The target is an Hpt domain-containing protein from Oscillibacter sp.

Target sequence: MTLDQFYRAVGGTAAEAAPRLGGADHALRFLRLFPLDDSFPQLSEALGRGDVQTAFRAAHTLKGVAANLGLERLRALASDMTECLRRGDLSGAQARLAETETAYRRVLAALEELK

Starting nanobody binder, numbered sequentially along the chain: QVQLVETGGGLVQAGGSLRLSCVASGGTFRVLAMGWFRQAPGKERDFVAGIDWEDGSTYYQDSVKGRFTISRDNAKNTVYLQMNSLKPEDTAVYYCKAFVRDRTSTRRYGHVWGRGTLVTVSS

Predicted structure:
Amino acid sequence: MTLDQFYRAVGGTAAEAAPRLGGADHALRFLRLFPLDDSFPQLSEALGRGDVQTAFRAAHTLKGVAANLGLERLRALASDMTECLRRGDLSGAQARLAETETAYRRVLAALEELK
Amino acid sequence: QVQLVETGGGLVQAGGSLRLSCVASGGTFRVLAMGWFRQAPGKERDFVAGIDWEDGSTYYQDSVKGRFTISRDNAKNTVYLQMNSLKPEDTAVYYCKAFVRDRTSTRRYGHVWGRGTLVTVSS
């Protein structure tokens, strides 16, 4: 799977990531270590226990990481959850978790095939 | 299930060196990536260094680049962090993290943390 095929599969753009990361080679290295980012596991766990403040910080971090990597679909989903949590809408964020998890897992699976 | 055990922490003077090790064991798994995070007193846990298990690609936080080296031993499911030219601001609890996949399923992923090892750098 090429870098272009990767971004098509996950709903993002290499153009937004590559210039910010100093080119395609740097973008690839940064992407391959995305699975070590703990934001989504933290978000999922915090929502499971109703911890709105921890969930907000995790969602906000996930949004920022996704933006830096050009993962636009994941960024948009994380942004929607961040806004729910900013206003204290726990139920709204919980309702969005399944779709966000699907996008997150798609990134993980696509990264395995990127090499 | 999968467990991570860090070793090699301790007290060291500024300018000194330490080598951290982290062994992944238990269960049936394939390591996909491993890395080191650290948490200084009163701060959030921050990324330090990571290594991709397949091709050995590495990434470092800017503040440690050139001083710290991450490496791996695939046969032992072990990641290392060689820390040189240590500074007092490197004082933290260092945590190992692994991203793993269940050997029996290509879609079951796991995030695993170690208990941490304390590194203290005195001036």

Every structure and every effect on binding described here is a computed prediction, not a measurement.

Q: Round 1 puts serine in place of the binder's Arg107, a CDR3 residue with no stable hold on the target. Is the variant predicted to bind better or worse than the starting design?

A: Worse, so the starting design remains the current lead. Ser107 only grazes the target's Arg105, and the contacts do not explain the decline.

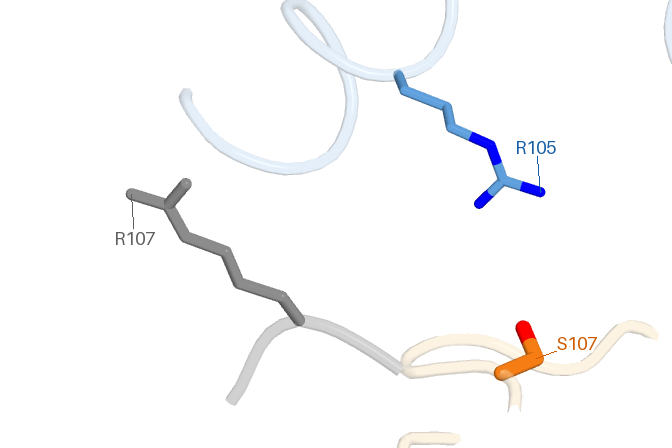
Serine in place of Arg107 near the target's Arg105, with the old binder laid onto the new pose, the old side chain gray, the new one orange and target residues blue. Here and below, any dashes link polar atoms that lie close in one sampled model; the discussion ignores those that don't recur across predictions.

Q: Round 2 puts methionine in place of Gly50 in CDR2 and tyrosine in place of Arg101 in CDR3. Gly50 brushes the target's Leu33 and Leu36, while Arg101 forms a salt bridge with its Glu112. Does the variant retain less predicted affinity than the current lead?

A: Yes, far less, and no reliable binding pose emerges. Methionine may crowd the leucines, and tyrosine cannot form the salt bridge, but this round cannot separate the two effects.

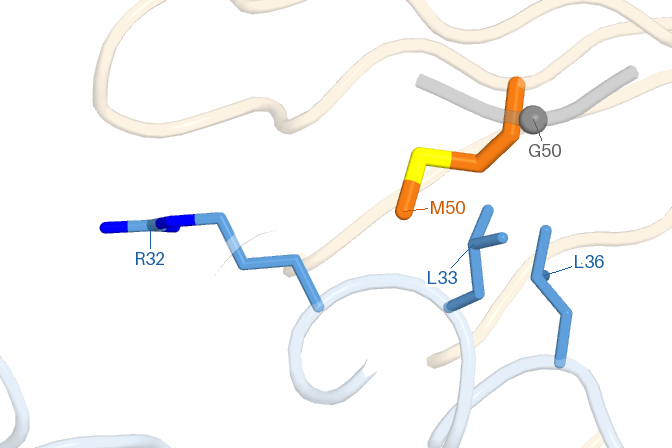
Methionine in place of Gly50, with the target's Arg32, Leu33 and Leu36.

Q: For round 3, consider valine in place of Ala33, a CDR1 residue resting on the target's Leu36. Does it raise, lower or preserve predicted binding?

A: It raises it, and the variant becomes the current lead. Val33 reaches the target's Pro35 as well as Leu36, so its extra methyl groups probably cover this hydrophobic patch more fully. The backbone of the binder's Arg107 also gains a hydrogen bond to the target's Arg105.

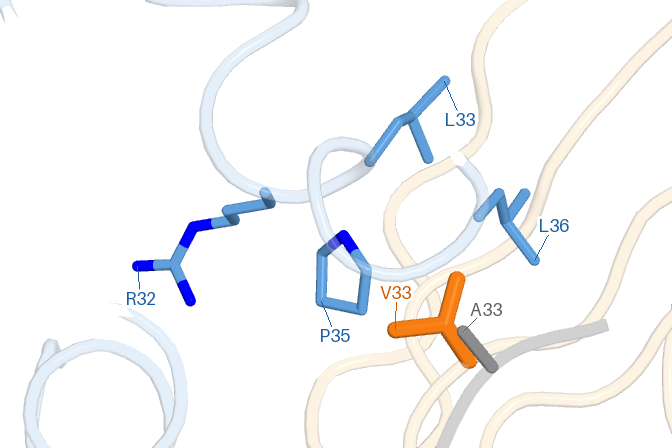
Valine in place of Ala33, with the target's Leu33, Pro35 and Leu36.

Q: Round 4 puts isoleucine in place of Phe99 and asparagine in place of Tyr109, both in CDR3. Phe99 lies against the target's Pro35 and Leu108; Tyr109 meets Leu108 and hydrogen-bonds to Glu112. Should the variant bind better or worse in the model?

A: Far worse, with no dependable pose. Removing both aromatic rings probably leaves the target's Leu108 poorly covered, though neither replacement can be blamed individually.

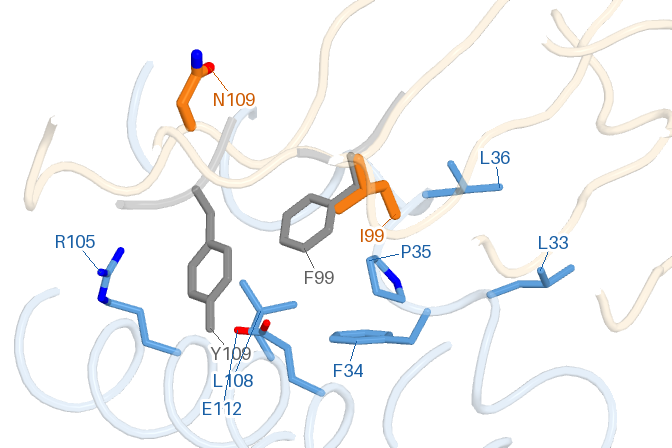
Isoleucine in place of Phe99 and asparagine in place of Tyr109, laid onto the earlier pose, with the target's Pro35, Leu108 and Glu112.

Q: Round 5 puts tryptophan in place of Tyr59, which in CDR2 touches the target's Arg29 and Leu33. Does the variant retain less predicted affinity than the current lead?

A: Yes, it retains less. Trp59 keeps those contacts, reaches the target's Arg32 and hydrogen-bonds to the backbone of Arg29. These gains do not explain the result, although the larger ring may fit less comfortably.

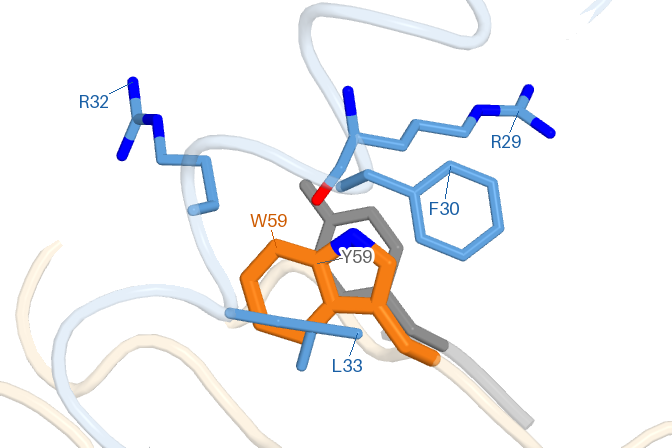
Tryptophan in place of Tyr59, with the target's Arg29, Arg32 and Leu33.

Q: For round 6, consider alanine in place of Thr58 in CDR2 and arginine in place of His111 in CDR3. Thr58 has no lasting target contact. His111 touches the target's Pro41 and hydrogen-bonds to Tyr104 and the backbone of Pro35. Does the pair raise, lower or preserve predicted binding?

A: It raises it, and both replacements enter the current lead. Arg111 keeps the histidine's contacts and adds a hydrogen bond to the backbone of the target's Asp37, while Ala58 makes no stable contact. Some interactions disappear, including the binder's Asp55 salt bridge to the target's Arg32. Arginine's reach and hydrogen-bond donors plausibly help, but the gain belongs to the pair.

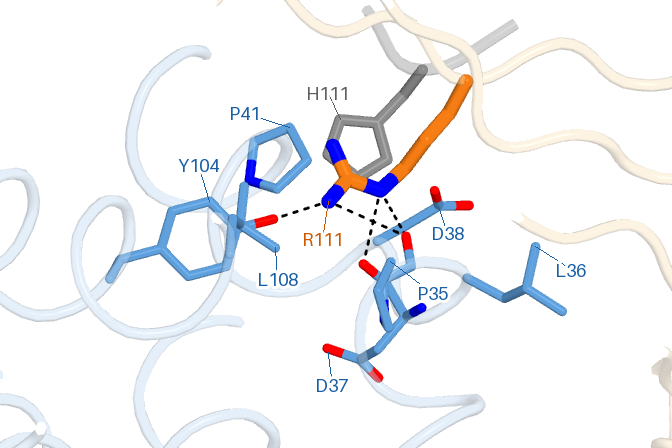
Arginine in place of His111, with the target's Pro35, Asp37, Pro41 and Tyr104.

Q: Round 7 puts arginine in place of the binder's Leu32, a CDR1 residue leaning on the target's Glu112. Is the variant expected to bind better or worse than the current lead?

A: Neither; it is about the same and is not kept. The new arginine forms a salt bridge with Glu112, but the binder's Tyr109 loses its hydrogen bond to that glutamate. One interaction may simply displace the other.

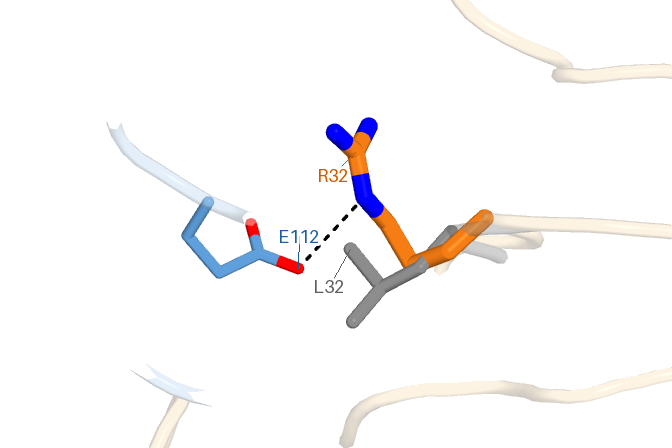
Arginine in place of Leu32, with the target's Glu112.

Q: Round 8 puts aspartate in place of Arg107, which now touches the target's Ala109 and bonds through its backbone to Arg105. Does the variant retain less predicted affinity?

A: No, about the same, and the current lead stands. Asp107 loses the Ala109 contact but keeps the backbone hydrogen bond, which needs no particular side chain. Since charge reversal is tolerated, lost positive charge is a poor explanation for round 1.

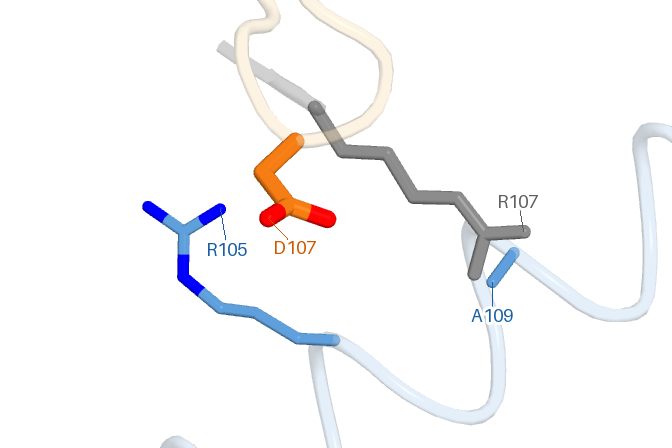
Aspartate in place of Arg107, with the target's Arg105 and Ala109.

Q: For round 9, consider leucine in place of Phe99, whose ring sits against the target's Pro35 and Leu108. Does it raise, lower or preserve predicted binding?

A: It lowers it sharply, and the model cannot place the binder with confidence. Leucine is hydrophobic too, so the site probably needs the size or flat face of the ring.

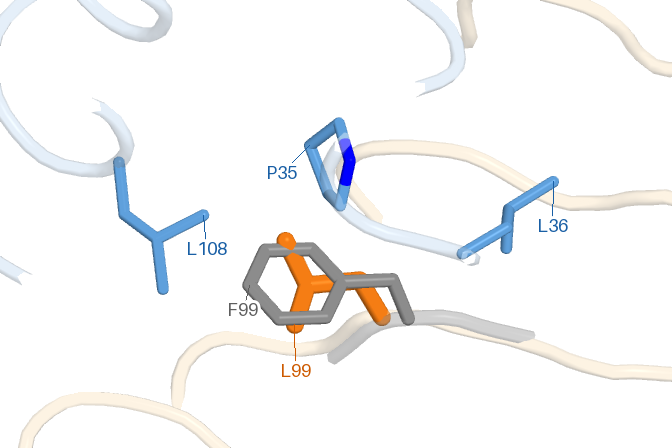
Leucine in place of Phe99, with the target's Pro35, Leu36 and Leu108.

Q: Round 10 puts aspartate in place of the same Phe99, next to the target's Pro35 and Leu108. Is the variant predicted to bind better or worse than the current lead?

A: Far worse, again without a trustworthy pose. Aspartate lacks the ring and would bring a charge into nonpolar surroundings, which is likely to be costly.

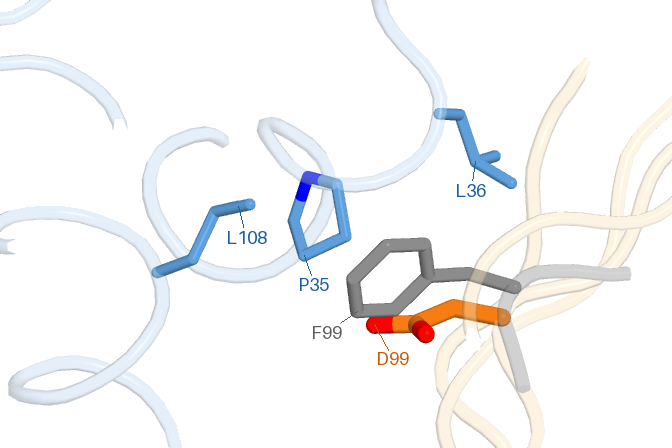
Aspartate in place of Phe99, with the target's Pro35, Leu36 and Leu108.

Q: Round 11 puts tyrosine in place of Arg101 and glutamine in place of Arg107. The former pairs with the target's Glu112, the latter with Arg105 and Ala109. Does the variant retain less predicted affinity?

A: Yes, far less. Gln107 hydrogen-bonds to Arg105, but Tyr101 hardly reaches Glu112, which forms a salt bridge with the binder's Arg30 instead. Losing the Arg101 bridge is the likelier cause, though the pair alone cannot prove it.

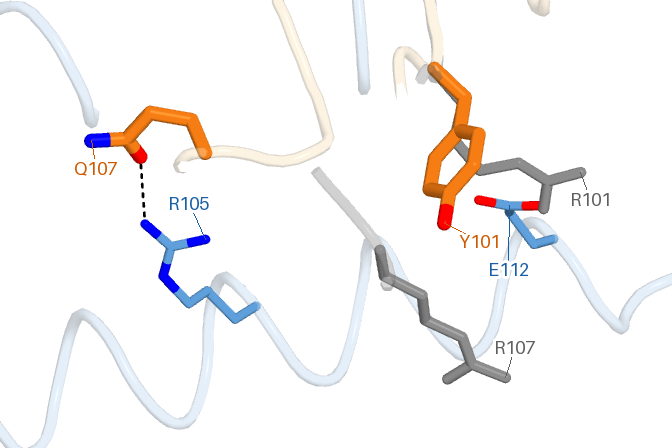
Tyrosine in place of Arg101 and glutamine in place of Arg107, with the target's Arg105 and Glu112 and the old binder laid onto the new pose.

Q: For round 12, consider serine in place of Arg111, which touches the target's Pro41 and hydrogen-bonds to Tyr104 and the backbones of Pro35 and Asp37. Does it raise, lower or preserve predicted binding?

A: It lowers it greatly. Ser111 loses all those interactions and merely brushes the target's Asp38. It is probably too short to reach the partners available to histidine or arginine.

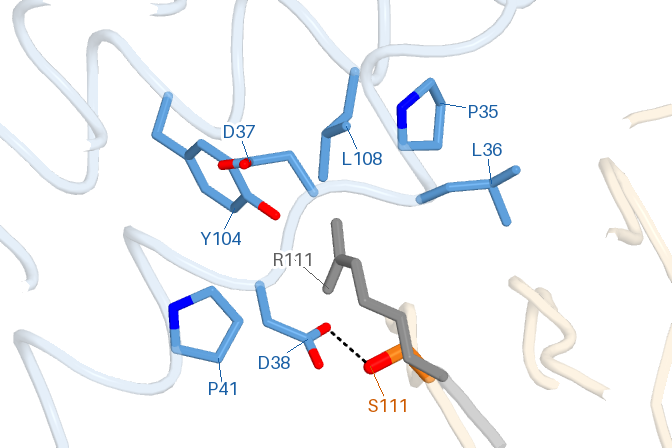
Serine in place of Arg111, with the target's Pro35, Asp37, Asp38 and Tyr104.

Q: Round 13 puts threonine in place of Leu32 and valine in place of Arg101, both of which contact the target's Glu112. Should the variant bind better or worse in the model?

A: Worse. Both shorter side chains only skim Glu112, and the binder's Tyr109 loses its hydrogen bond there. The binder's Arg30 gains a salt bridge to the glutamate, apparently without making up for the combined loss.

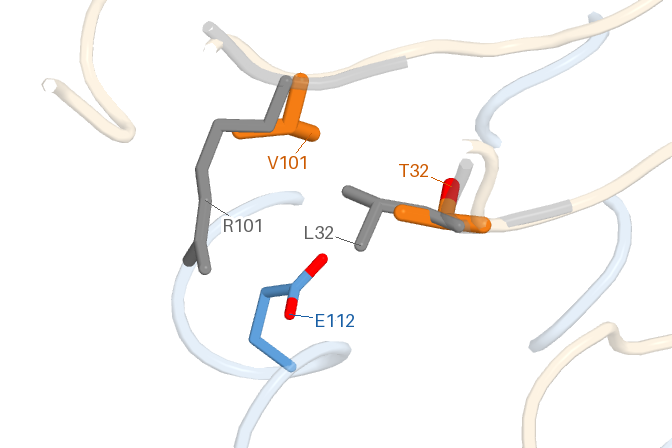
Threonine in place of Leu32 and valine in place of Arg101, with the target's Glu112.

Q: Round 14 puts proline in place of Val33, which in the current lead rests on the target's Leu36. Does the variant retain less predicted affinity?

A: No, about the same, so valine stays. Pro33 meets the target's Leu33, Pro35 and Leu36, while other contacts shift, with the binder's Phe37 leaving Leu36. A compact nonpolar side chain somewhat larger than alanine seems to suit this spot.

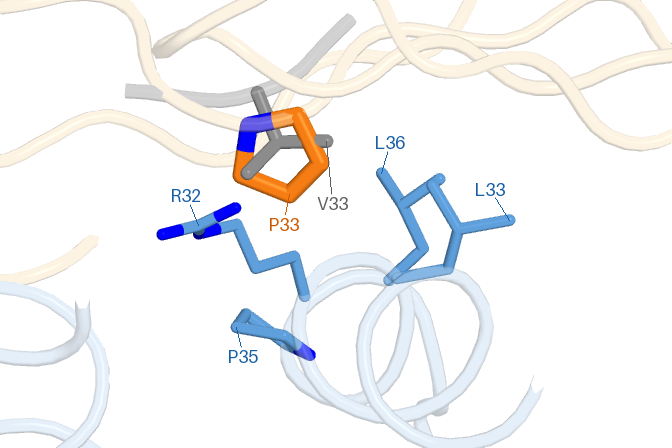
Proline in place of Val33, with the target's Leu33, Pro35 and Leu36.

Q: For round 15, consider lysine in place of Arg108, a CDR3 residue that does not consistently meet the target. Does it raise, lower or preserve predicted binding?

A: It preserves it, and the current lead is unchanged. Lys108 also stays clear of the target, so exchanging one positive side chain for another probably matters little here.

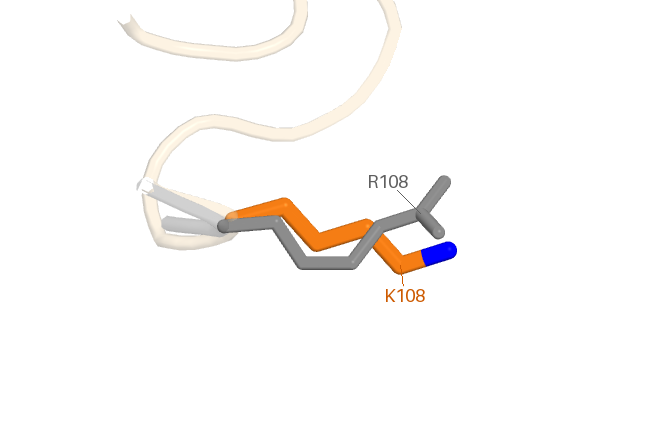
Lysine in place of Arg108, with no target residue close enough to be drawn.

Q: Round 16 puts tyrosine in place of Arg101, the salt-bridge partner of the target's Glu112, with no other change. Is the variant expected to bind better or worse than the current lead?

A: Far worse. Tyr101 scarcely contacts Glu112, and a new bridge from the binder's Arg30 does not rescue it. This replacement alone could account for the drops in rounds 2 and 11, suggesting that the position needs arginine's reach and charge.

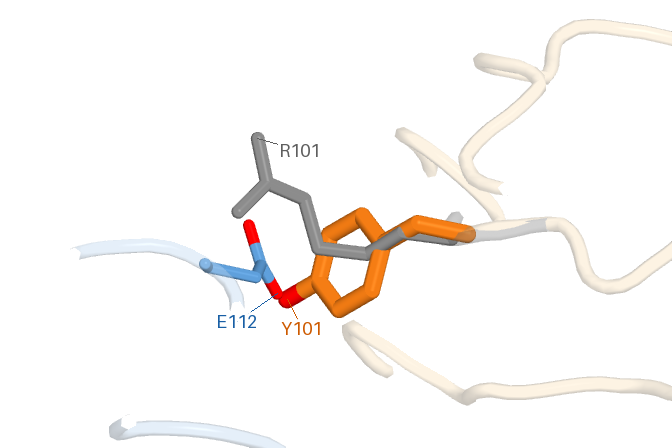
Tyrosine in place of Arg101, with the target's Glu112.

Q: Round 17 puts serine in place of Asp55, a CDR2 residue that no longer has a stable target contact. Does the variant retain less predicted affinity?

A: No, it holds more and becomes the current lead. Ser55 only grazes the target's Arg32, but the binder's Asp52 now lies against that arginine, and Val33 adds contacts with the target's Leu33 and Pro35. The benefit may be indirect, with one less negative charge letting the acidic CDR2 loop settle better.

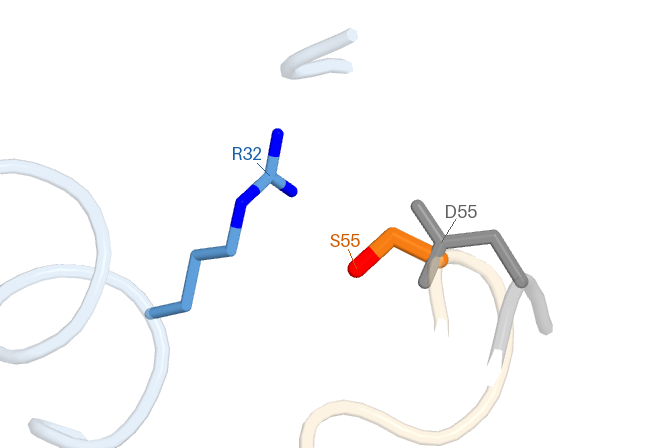
Serine in place of Asp55, with the target's Arg32.

Q: For round 18, consider proline in place of Ser57, which in CDR2 lightly touches the target's Arg29 and Arg32. Does it raise, lower or preserve predicted binding?

A: It lowers it. Pro57 just brushes Arg29, and the binder's neighboring Ala58 loses its backbone hydrogen bond to that residue. Proline's rigid ring probably disturbs the local backbone shape.

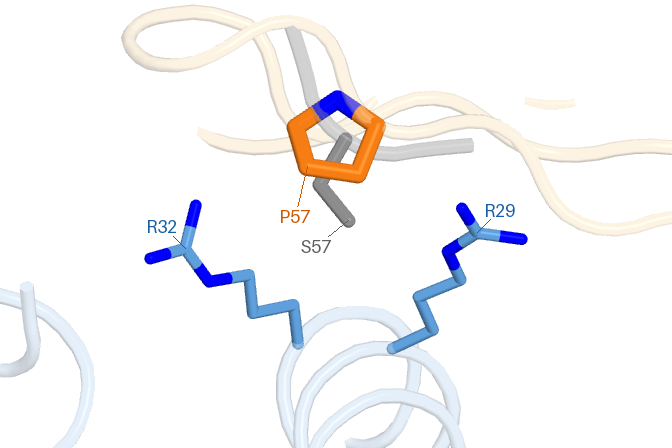
Proline in place of Ser57, with the target's Arg29 and Arg32.

Q: Round 19 again puts arginine in place of Leu32, still touching the target's Glu112, now with Ser55 present. Is the variant predicted to bind better or worse than the current lead?

A: Neither; it is about the same, and leucine stays. As before, the arginine gains a salt bridge to Glu112 while the binder's Tyr109 loses its hydrogen bond, which again suggests an even trade.

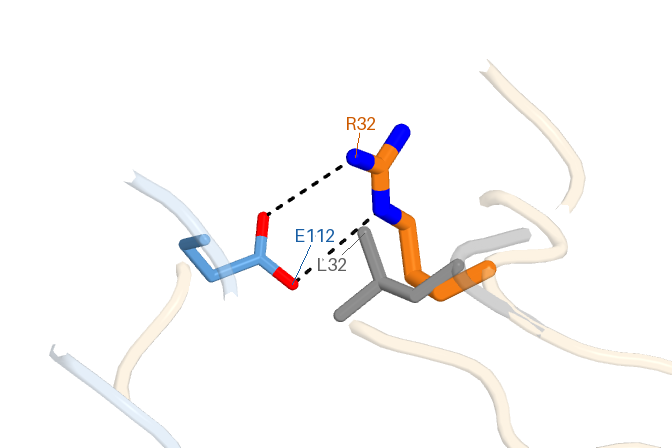
Arginine in place of Leu32, with the target's Glu112.

The best design overall comes from round 17. It carries valine in place of Ala33, serine in place of Asp55, alanine in place of Thr58 and arginine in place of His111. It is predicted to bind far better than the start, with a confidently modelled interface.

Final sequence: QVQLVETGGGLVQAGGSLRLSCVASGGTFRVLVMGWFRQAPGKERDFVAGIDWESGSAYYQDSVKGRFTISRDNAKNTVYLQMNSLKPEDTAVYYCKAFVRDRTSTRRYGRVWGRGTLVTVSS

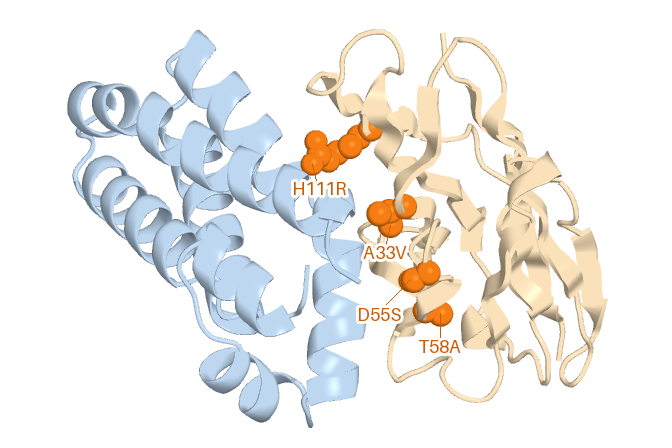
The whole final complex, with the target pale blue, the binder pale orange and the side chains that differ from the start as orange spheres.

Against this target, the predictions favor nonpolar cover for its helical Leu33, Pro35, Leu36 and Leu108, supplied by an aromatic ring at binder position 99 and a compact side chain such as valine at 33. They favor arginine at binder position 101, joining Tyr109 at the target's Glu112. Position 111 suits a long hydrogen-bond donor, and its arginine reaches the target's Tyr104, Asp38 and nearby backbone. The binder's Lys97 also bridges to Asp38, while Asp52 and Glu54 pair with the target's Arg32 and Lys115, though these binder positions are untested. In CDR2, the predictions prefer serine to aspartate at 55 and tyrosine to tryptophan at 59.

They argue against smaller side chains at binder position 99, tyrosine at 101, serine at 111 and proline at 57. An extra salt bridge to the target's Glu112 from position 32 brings no predicted gain, a reminder to weigh each new contact against what it displaces.